Student: One lysine stands out on this target, sitting on a helix where the antibody's heavy-chain loops converge. The protein is the hydrogenase assembly protein HypC from Candidatus Komeilibacteria, and the binder is an Fv, with heavy (HC) and light (LC) chains each numbered sequentially.

Target: MCFTIPRKIVSVHGTVAVLEDGTEADIEGIPGCRPDDYLFVTSGIAIERIDKDDGDASRRLIKKTYVEISNRN

Starting design: VH: EVQLVESGGGLVQPGGSLRLSCAASGFDLNEYSMHWVRQAPGKGLEWVASIYAVFGITSYADSVKGRFTISADTSKNTAYLQMNSLRAEDTAVYYCARGMEDDDDPLGLYSPFDYWGQGTLVTVSS VL: DIQMTQSPSSLSASVGDRVTITCRASQSIYNYLAWYQQKPGKAPKLLIYSYDTLQSGVPSRFSGSRSGTDFTLTISSLQPEDFATYYCQQPYGGIWTFGQGTKVEIK

In silico complex, binder last:
């Protein structure tokens, strides 16, 4: 089971956010979505918004964790 | 010192197969995304495929989906491009490149390419 | 899919000239644009990323700017080593798309 990676918002159009990977997320019920914020997305639905600084920190931690696990093998 | 060295290019008939290698040194392939970009003679650059090995993430240009497979062997610090069902329009110099890692865009999932190999020529001809 | 339209396809210039190359995205790509330089027989070299940030070792005569979906590479005073082909690139959507290139030739 892959670790969920928070994905950066590129643009917001009504109840839809376009993400860095070109996919769209339904942001109905998630207030304050702006470019450079991050979203946790499941099945095309945004479940949580985090600001840029926290999202950057989360992505750094995710990378560090995966690299450490890979190096133990 | 970061280096990327492609190999495995050559002459192949249409419908044939070829495997390209990209040997990396000076960095751990686990920590970066790796990419293949091709350039047909006298033409521009065309992205082909990408892999972020530690996450198992791959992506392909529409022109090669179903025919090409990108992979990596992190124990050999080497990326590969398996090319099947080759066509004349696949004739190009194939470069491998490393995805940039930047504090302002952690993970570098969709980064530009900061280091490139010298390229290996693939010619698909009868 | 995002199309990247680069203009001009070629230009002729003299040493010392100010050169401007434009890349237009068919839709918003935010700040995700890079510029590469390629000399004949060589691999491309990254010049600029995030539309305006110079890669380490790139001379300050190179600069990048953005207006909406129009991105511009400027060489403030062209040098002999700058005669090359230039490409823009965007990674948006997990699809790395290059412009068709701009060849900068000696006049």
């Amino acid at each position: 089971m892959c670790f969920t990676i928070p994905r950066k918002i590129v643009s917001v159009h009504g109840t839809v956010a376009v993400l860095e990977d070109g996919t769209e997320a339904d942001i109905e019920g998630i207030p304050g979505c702006r470019p450079d914020d991050y979203l946790f997305v499941t099945s095309g639905i945004a479940i949580e918004r985090i600001d840029k600084d926290d999202g950057d920190a989360s992505r750094r931690l995710i990378k560090k964790t995966y690299v450490e696990i890979s190096n133990r093998n | 010192e970061v280096q990327l060295v492609e190999s495995g290019g050559g002459l192949v008939q249409p419908g044939g197969s070829l495997r390209l290698s990209c040997a990396a040194s000076g960095f751990d392939l686990n920590e970066y995304s790796m990419h293949w970009v091709r350039q047909a003679p006298g033409k521009g650059l065309e992205w082909v495929a990408s892999i972020y090995a530690v996450f198992g993430i791959t992506s392909y240009a529409d022109s090669v989906k179903g025919r090409f497979t990108i992979s990596a062997d992190t124990s050999k610090n080497t990326a590969y491009l398996q090319m099947n069902s080759l066509r004349a329009e696949d004739t190009a110099v194939y470069y491998c490149a490393r995805g940039m890692e930047d504090d302002d865009d952690p993970l570098g999932l969709y980064s530009p390419f900061d280091y490139w190999g010298q390229g290996t020529l693939v010619t698909v001809s009868s | 899919d995002i199309q990247m339209t680069q203009s001009p396809s070629s230009l002729s210039a003299s040493v010392g000239d100010r050169v401007t190359i434009t890349c237009r995205a068919s839709q918003s790509i935010y700040n995700y644009l890079a510029w590469y330089q390629q000399k004949p027989g060589k691999a491309p070299k990254l010049l600029i990323y995030s539309y305006d940030t110079l890669q380490s070792g790139v001379p300050s005569r190179f600069s990048g700017s953005r207006s909406g979906t129009d991105f511009t590479l400027t060489i403030s005073s062209l040098q002999p080593e700058d005669f090359a082909t230039y490409y823009c690139q965007q990674p948006y959507g997990g699809i790395w798309t290059f412009g068709q290139g701009t060849k900068v030739e000696i006049k």

How do they meet?

Tutor: Every structure here, and every gain, loss or tie, is a computed estimate rather than a measurement. That lysine is target Lys63, which forms a salt bridge with HC Glu101 and lies against HC Phe55 and Leu107. The LC reaches a neighboring strand surface around target Val10.

Student: What happens with HC L107Y and LC G93I?

Tutor: The pair ranks lower than the start. HC Leu107, in CDR-H3, rests against target Arg59 and Lys63, while LC Gly93, in CDR-L3, grazes Glu20, Asp21 and Gly22. The variant cannot be placed reliably, so its contacts are unknown and either replacement could be responsible.

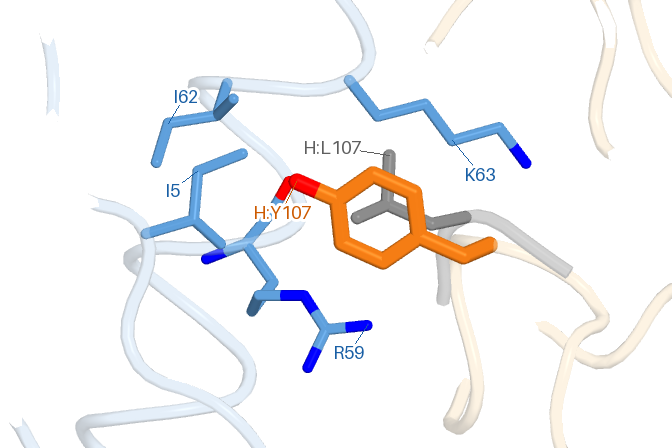
HC L107Y near target Ile5, Arg59, Ile62 and Lys63, with the old side chain gray, the new one orange and target residues blue. Here and below, any dashes link polar atoms that lie close in one sampled model; the text follows the consensus of the predictions, so the two can differ.

Student: And HC D102T, in CDR-H3?

Tutor: It is expected to help, and becomes the best design so far. Neither aspartate nor threonine holds a steady target contact here. Elsewhere, LC Tyr30 gains a hydrogen bond to target Lys8, and LC Tyr92 one to the Leu19 backbone. HC Tyr110 leaves target Asp21, and HC Asp105 no longer sits near the like-charged Glu20. Removing a charge may let this acidic loop settle more comfortably.

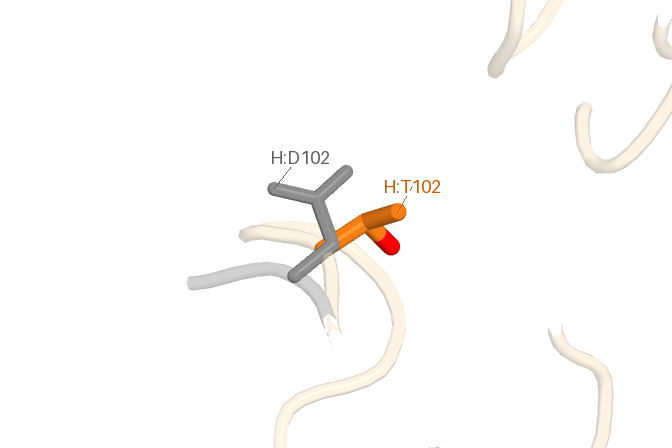
HC D102T, with no target residue close enough to draw.

Student: Keeping Thr102, what about HC F55Y with LC G93S?

Tutor: That step underperforms in silico and yields no dependable binding geometry. HC Phe55, in CDR-H2, lies against target Lys63 and Tyr66, and LC Gly93 now shares a backbone hydrogen bond with Glu20. A hydroxyl might be awkward to bury at either spot, but the effects cannot be separated.

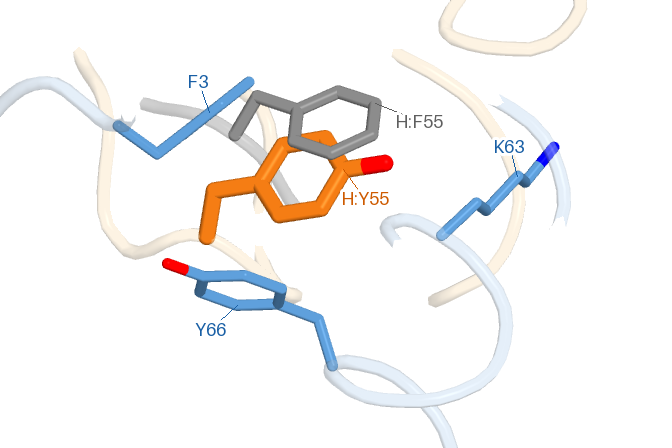
HC F55Y near target Phe3, Lys63 and Tyr66.

Student: How does HC L109Y fare?

Tutor: It is predicted to weaken binding. This CDR-H3 leucine only brushes target Ile5 and Arg59, and with tyrosine the complex is too uncertain to read. Leucine may matter more for the loop's shape than for its direct contacts.

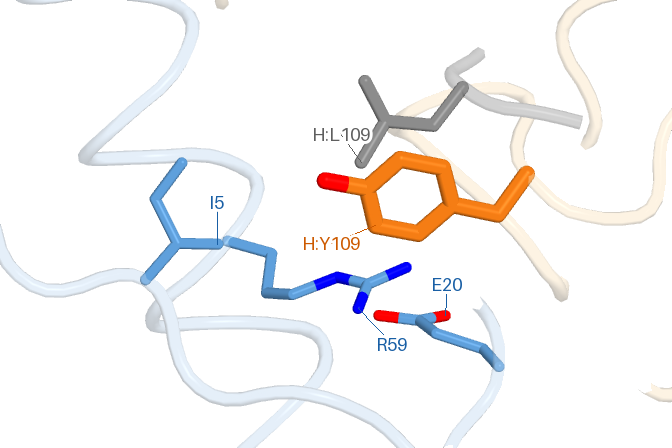
HC L109Y near target Ile5, Glu20 and Arg59.

Student: What does HC D103P do?

Tutor: The ranking hardly moves, so Asp103 stays. Aspartate and proline both just skim target Asp56 and Arg60, though HC Tyr110 regains contact with Asp21. This CDR-H3 position seems able to lose its charge and accept a more rigid backbone.

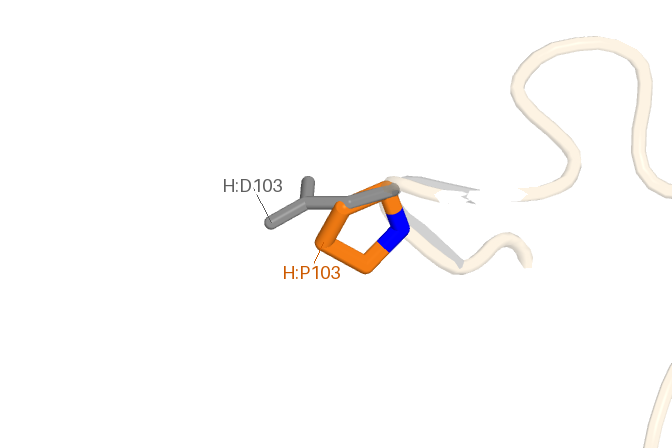
HC D103P, with no target residue near enough to show.

Student: Suppose the replacement is HC F55W.

Tutor: It ranks far lower than the best design so far. Phenylalanine's fit against target Lys63 and Tyr66 gives way to an uncertain placement. As this is a lone replacement, the position itself is implicated: tryptophan's double ring is probably too big for the space beside the helix.

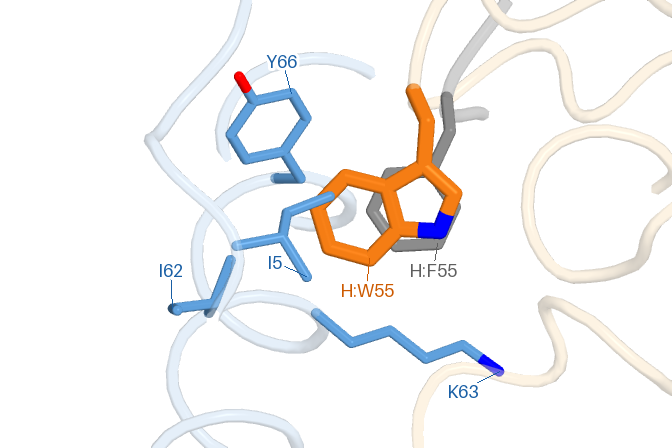
HC F55W near target Ile5, Ile62, Lys63 and Tyr66.

Student: And HC F55W together with HC D104S and LC Y30H?

Tutor: This is expected to hurt, and no trustworthy arrangement emerges. Besides enlarging HC Phe55, it alters HC Asp104, which has a backbone hydrogen bond to target Lys8, and CDR-L1's Tyr30, which covers Val10 and hydrogen-bonds to Lys8 and Asp36. Tryptophan is unfavorable alone, so little can be concluded about its companions.

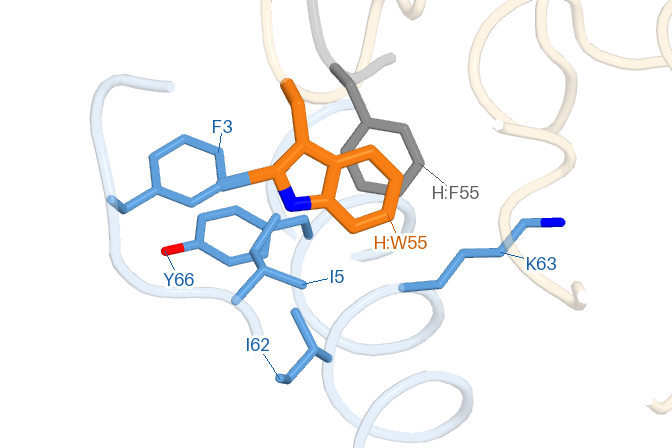
HC F55W near target Phe3, Ile5, Ile62, Lys63 and Tyr66.

Student: What of HC Y52Q, LC Y30D and LC G93N?

Tutor: Together they rank lower, leaving the binder's position unresolved. At stake are the hydrogen bond from CDR-H2's Tyr52 to target Lys63, LC Tyr30's contacts, and LC Gly93's backbone link to Glu20. An aspartate would cover target Val10 poorly and might repel Asp36, but that is only one possible cause.

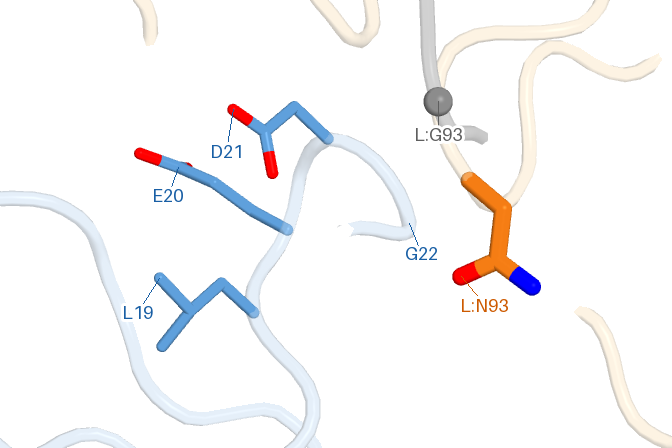
LC G93N near target Leu19, Glu20, Asp21 and Gly22.

Student: How about HC E101Y?

Tutor: Binding is predicted to weaken. This CDR-H3 glutamate pairs with target Lys63, and the tyrosine variant has no reliable docking. A neutral ring cannot form that salt bridge, which suggests the negative charge matters.

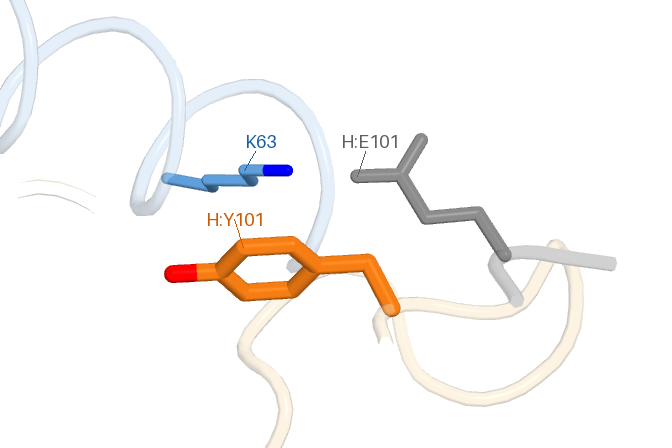
HC E101Y beside target Lys63.

Student: What comes of HC E101D, HC L107F and LC P91T?

Tutor: They outperform the best design so far by a wide margin in silico, and all three carry forward. HC Asp101 bridges to target Arg60 as well as Lys63. HC Phe107 keeps leucine's contacts with Arg59 and Lys63 and adds the hydrophobic Ile5 and Ile62. LC position 91 has no steady contact before or after.

Nearby, HC Asp104 gains a salt bridge to target Lys8 and a backbone hydrogen bond to Arg59, and HC Thr102 a backbone hydrogen bond to Arg60. CDR-H2 loses some contact with Lys63 and Val67. Better charge pairing and a fuller hydrophobic fit are plausible reasons, though no single replacement can take the credit.

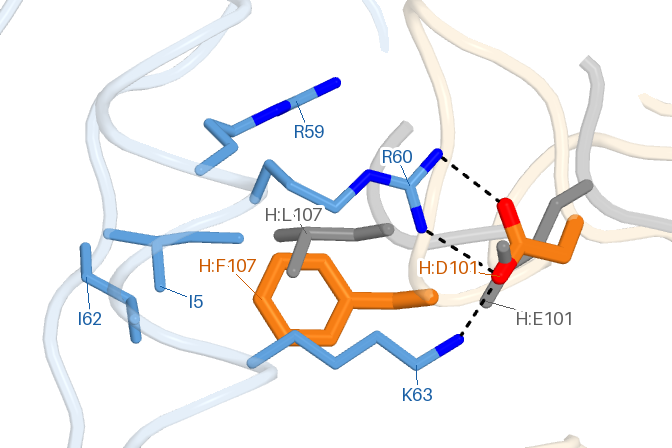
HC L107F and E101D near target Ile5, Arg59, Arg60, Ile62 and Lys63.

Student: From there, what about HC D101R with HC D103Y?

Tutor: The design ranks far lower, with no credible placement. Arginine puts a positive charge where aspartate pairs with target Arg60 and Lys63, so repulsion is a likely cause. HC Asp103 only skims Asp56 and Arg60, but a bulky tyrosine there may contribute too.

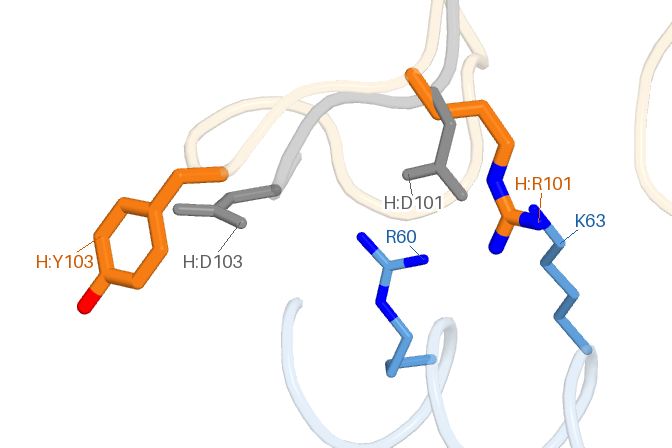
HC D101R and D103Y, laid onto the earlier design's pose, near target Arg60 and Lys63.

Student: And HC T102Y?

Tutor: It is expected to hurt. Threonine's backbone hydrogen bond to target Arg60 disappears, and tyrosine makes only glancing contact. HC Asp103 gains a salt bridge to Arg60 and HC Asp104 one to Lys52, but Asp104 also nears the like-charged target Asp56. The large ring seems to shift the loop unfavorably.

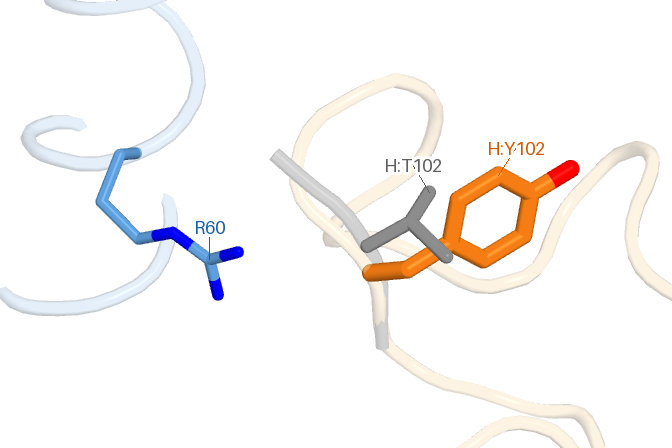
HC T102Y beside target Arg60.

Student: How do HC F55L and LC Y92F do?

Tutor: They are predicted to strengthen binding, and both join the best design so far. HC Leu55 keeps contact with target Tyr66 and adds Ile5, although HC Phe107 loses Arg59. LC Phe92 still lies against Val10, Glu20 and Gly22, without tyrosine's hydrogen bond to the Leu19 backbone. That bond appears dispensable, and leucine may fit better beside the helix, but neither replacement is tested alone.

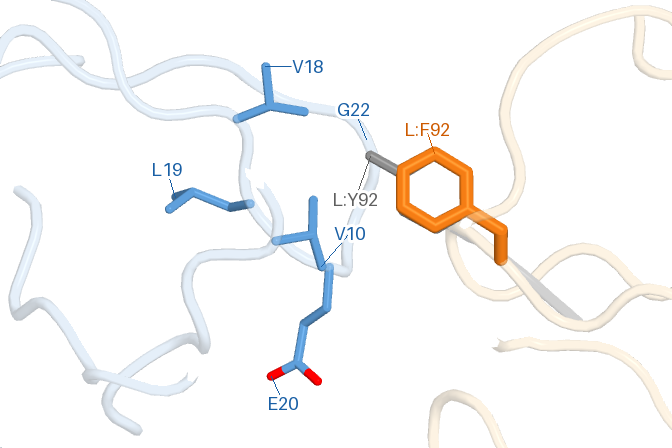
LC Y92F near target Val10, Val18, Leu19, Glu20 and Gly22.

Student: What does HC L109E bring?

Tutor: It underperforms in silico. Leucine has no steady target contact by now, whereas glutamate forms a salt bridge with Arg7. HC Tyr110 also gains a hydrogen bond to Arg7, and HC Asp103 a salt bridge to Arg60. These contacts do not explain the decline. Perhaps losing leucine, or partly burying a charge, costs more than they return.

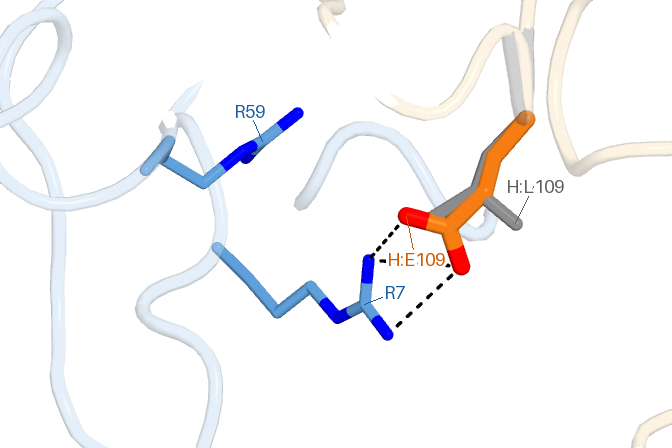
HC L109E near target Arg7 and Arg59.

Student: And HC L109E alongside HC M100L and LC Y51A?

Tutor: That combination ranks lower. HC Glu109 bridges to target Arg7 and Arg59, with the same gains for HC Asp103 and Tyr110, but HC Asp104 loses its backbone hydrogen bond to Arg59. HC position 100 and LC position 51, in CDR-L2, stay clear of the target before and after, so their share is unclear.

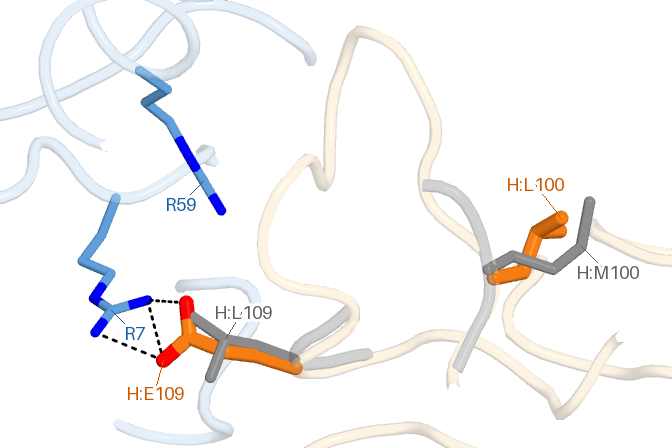
HC L109E and M100L, with target Arg7 and Arg59.

Student: What about HC Y52I?

Tutor: It makes little predicted difference and is not kept. HC Tyr52 has already lost its hydrogen bond to target Lys63, and isoleucine makes no steady contact either, which may explain the tolerance.

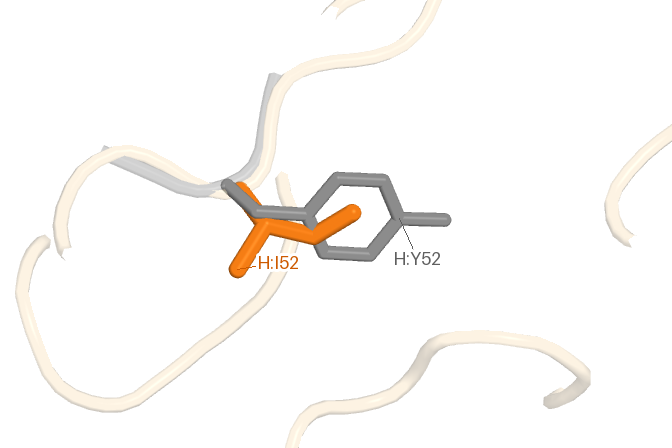
HC Y52I, with no target residue within drawing range.

Student: And HC Y52I with HC L109E and LC N31D?

Tutor: The result ranks about level, so none is adopted. HC Glu109 again bridges to target Arg7 and Arg59, HC Tyr110 bonds to Arg7, and HC Asp104 loses its bond to Arg59. Neither HC position 52 nor LC position 31, in CDR-L1, engages the target before or after. These companions may offset the glutamate's cost, but the contacts do not show how.

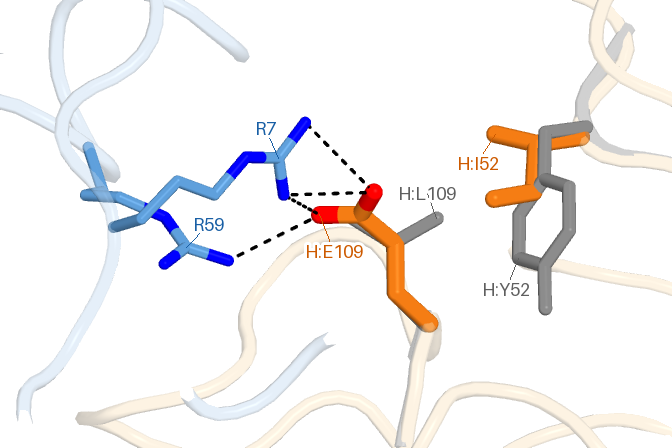
HC L109E and Y52I, with target Arg7 and Arg59.

Student: Which design comes out best overall?

Tutor: The one carrying HC F55L, E101D, D102T and L107F with LC P91T and Y92F. It ranks far higher than the start, and its interface is predicted with confidence.

Final design: VH: EVQLVESGGGLVQPGGSLRLSCAASGFDLNEYSMHWVRQAPGKGLEWVASIYAVLGITSYADSVKGRFTISADTSKNTAYLQMNSLRAEDTAVYYCARGMDTDDDPFGLYSPFDYWGQGTLVTVSS VL: DIQMTQSPSSLSASVGDRVTITCRASQSIYNYLAWYQQKPGKAPKLLIYSYDTLQSGVPSRFSGSRSGTDFTLTISSLQPEDFATYYCQQTFGGIWTFGQGTKVEIK

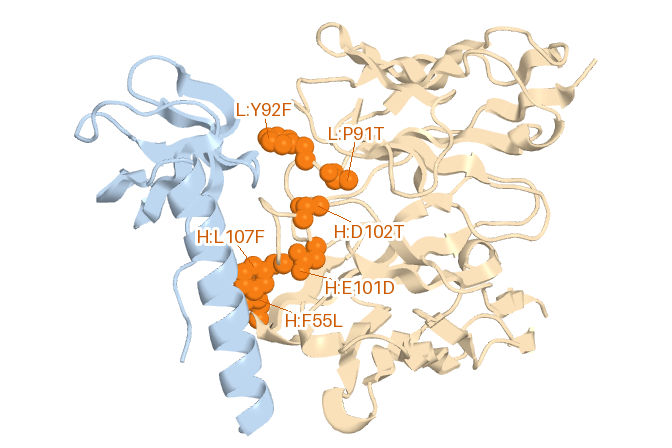
The whole final complex, with the target pale blue, the binder pale orange and side chains that differ from the start as orange spheres.

Student: So what does this target want from a binder?

Tutor: The predictions favor acidic side chains facing its basic ones: HC Asp101 for target Arg60 and Lys63, and HC Asp104 for Lys8. A small, neutral threonine suits HC 102, whose backbone bonds to Arg60. The patch around target Ile5, Ile62 and Tyr66 is best covered by hydrophobic groups, with phenylalanine at HC 107 and leucine at HC 55. Aromatic rings at LC 30 and 92 cover target Val10. LC Gly93 bonds through its backbone to Glu20, and every variant replacing it ranks lower, though always with other changes present.

They disfavor tryptophan at HC 55, tyrosine at HC 101, 102 or 109, and probably a positive charge at HC 101. Extra salt bridges are not enough in themselves: glutamate at HC 109 makes them, yet never lifts the ranking.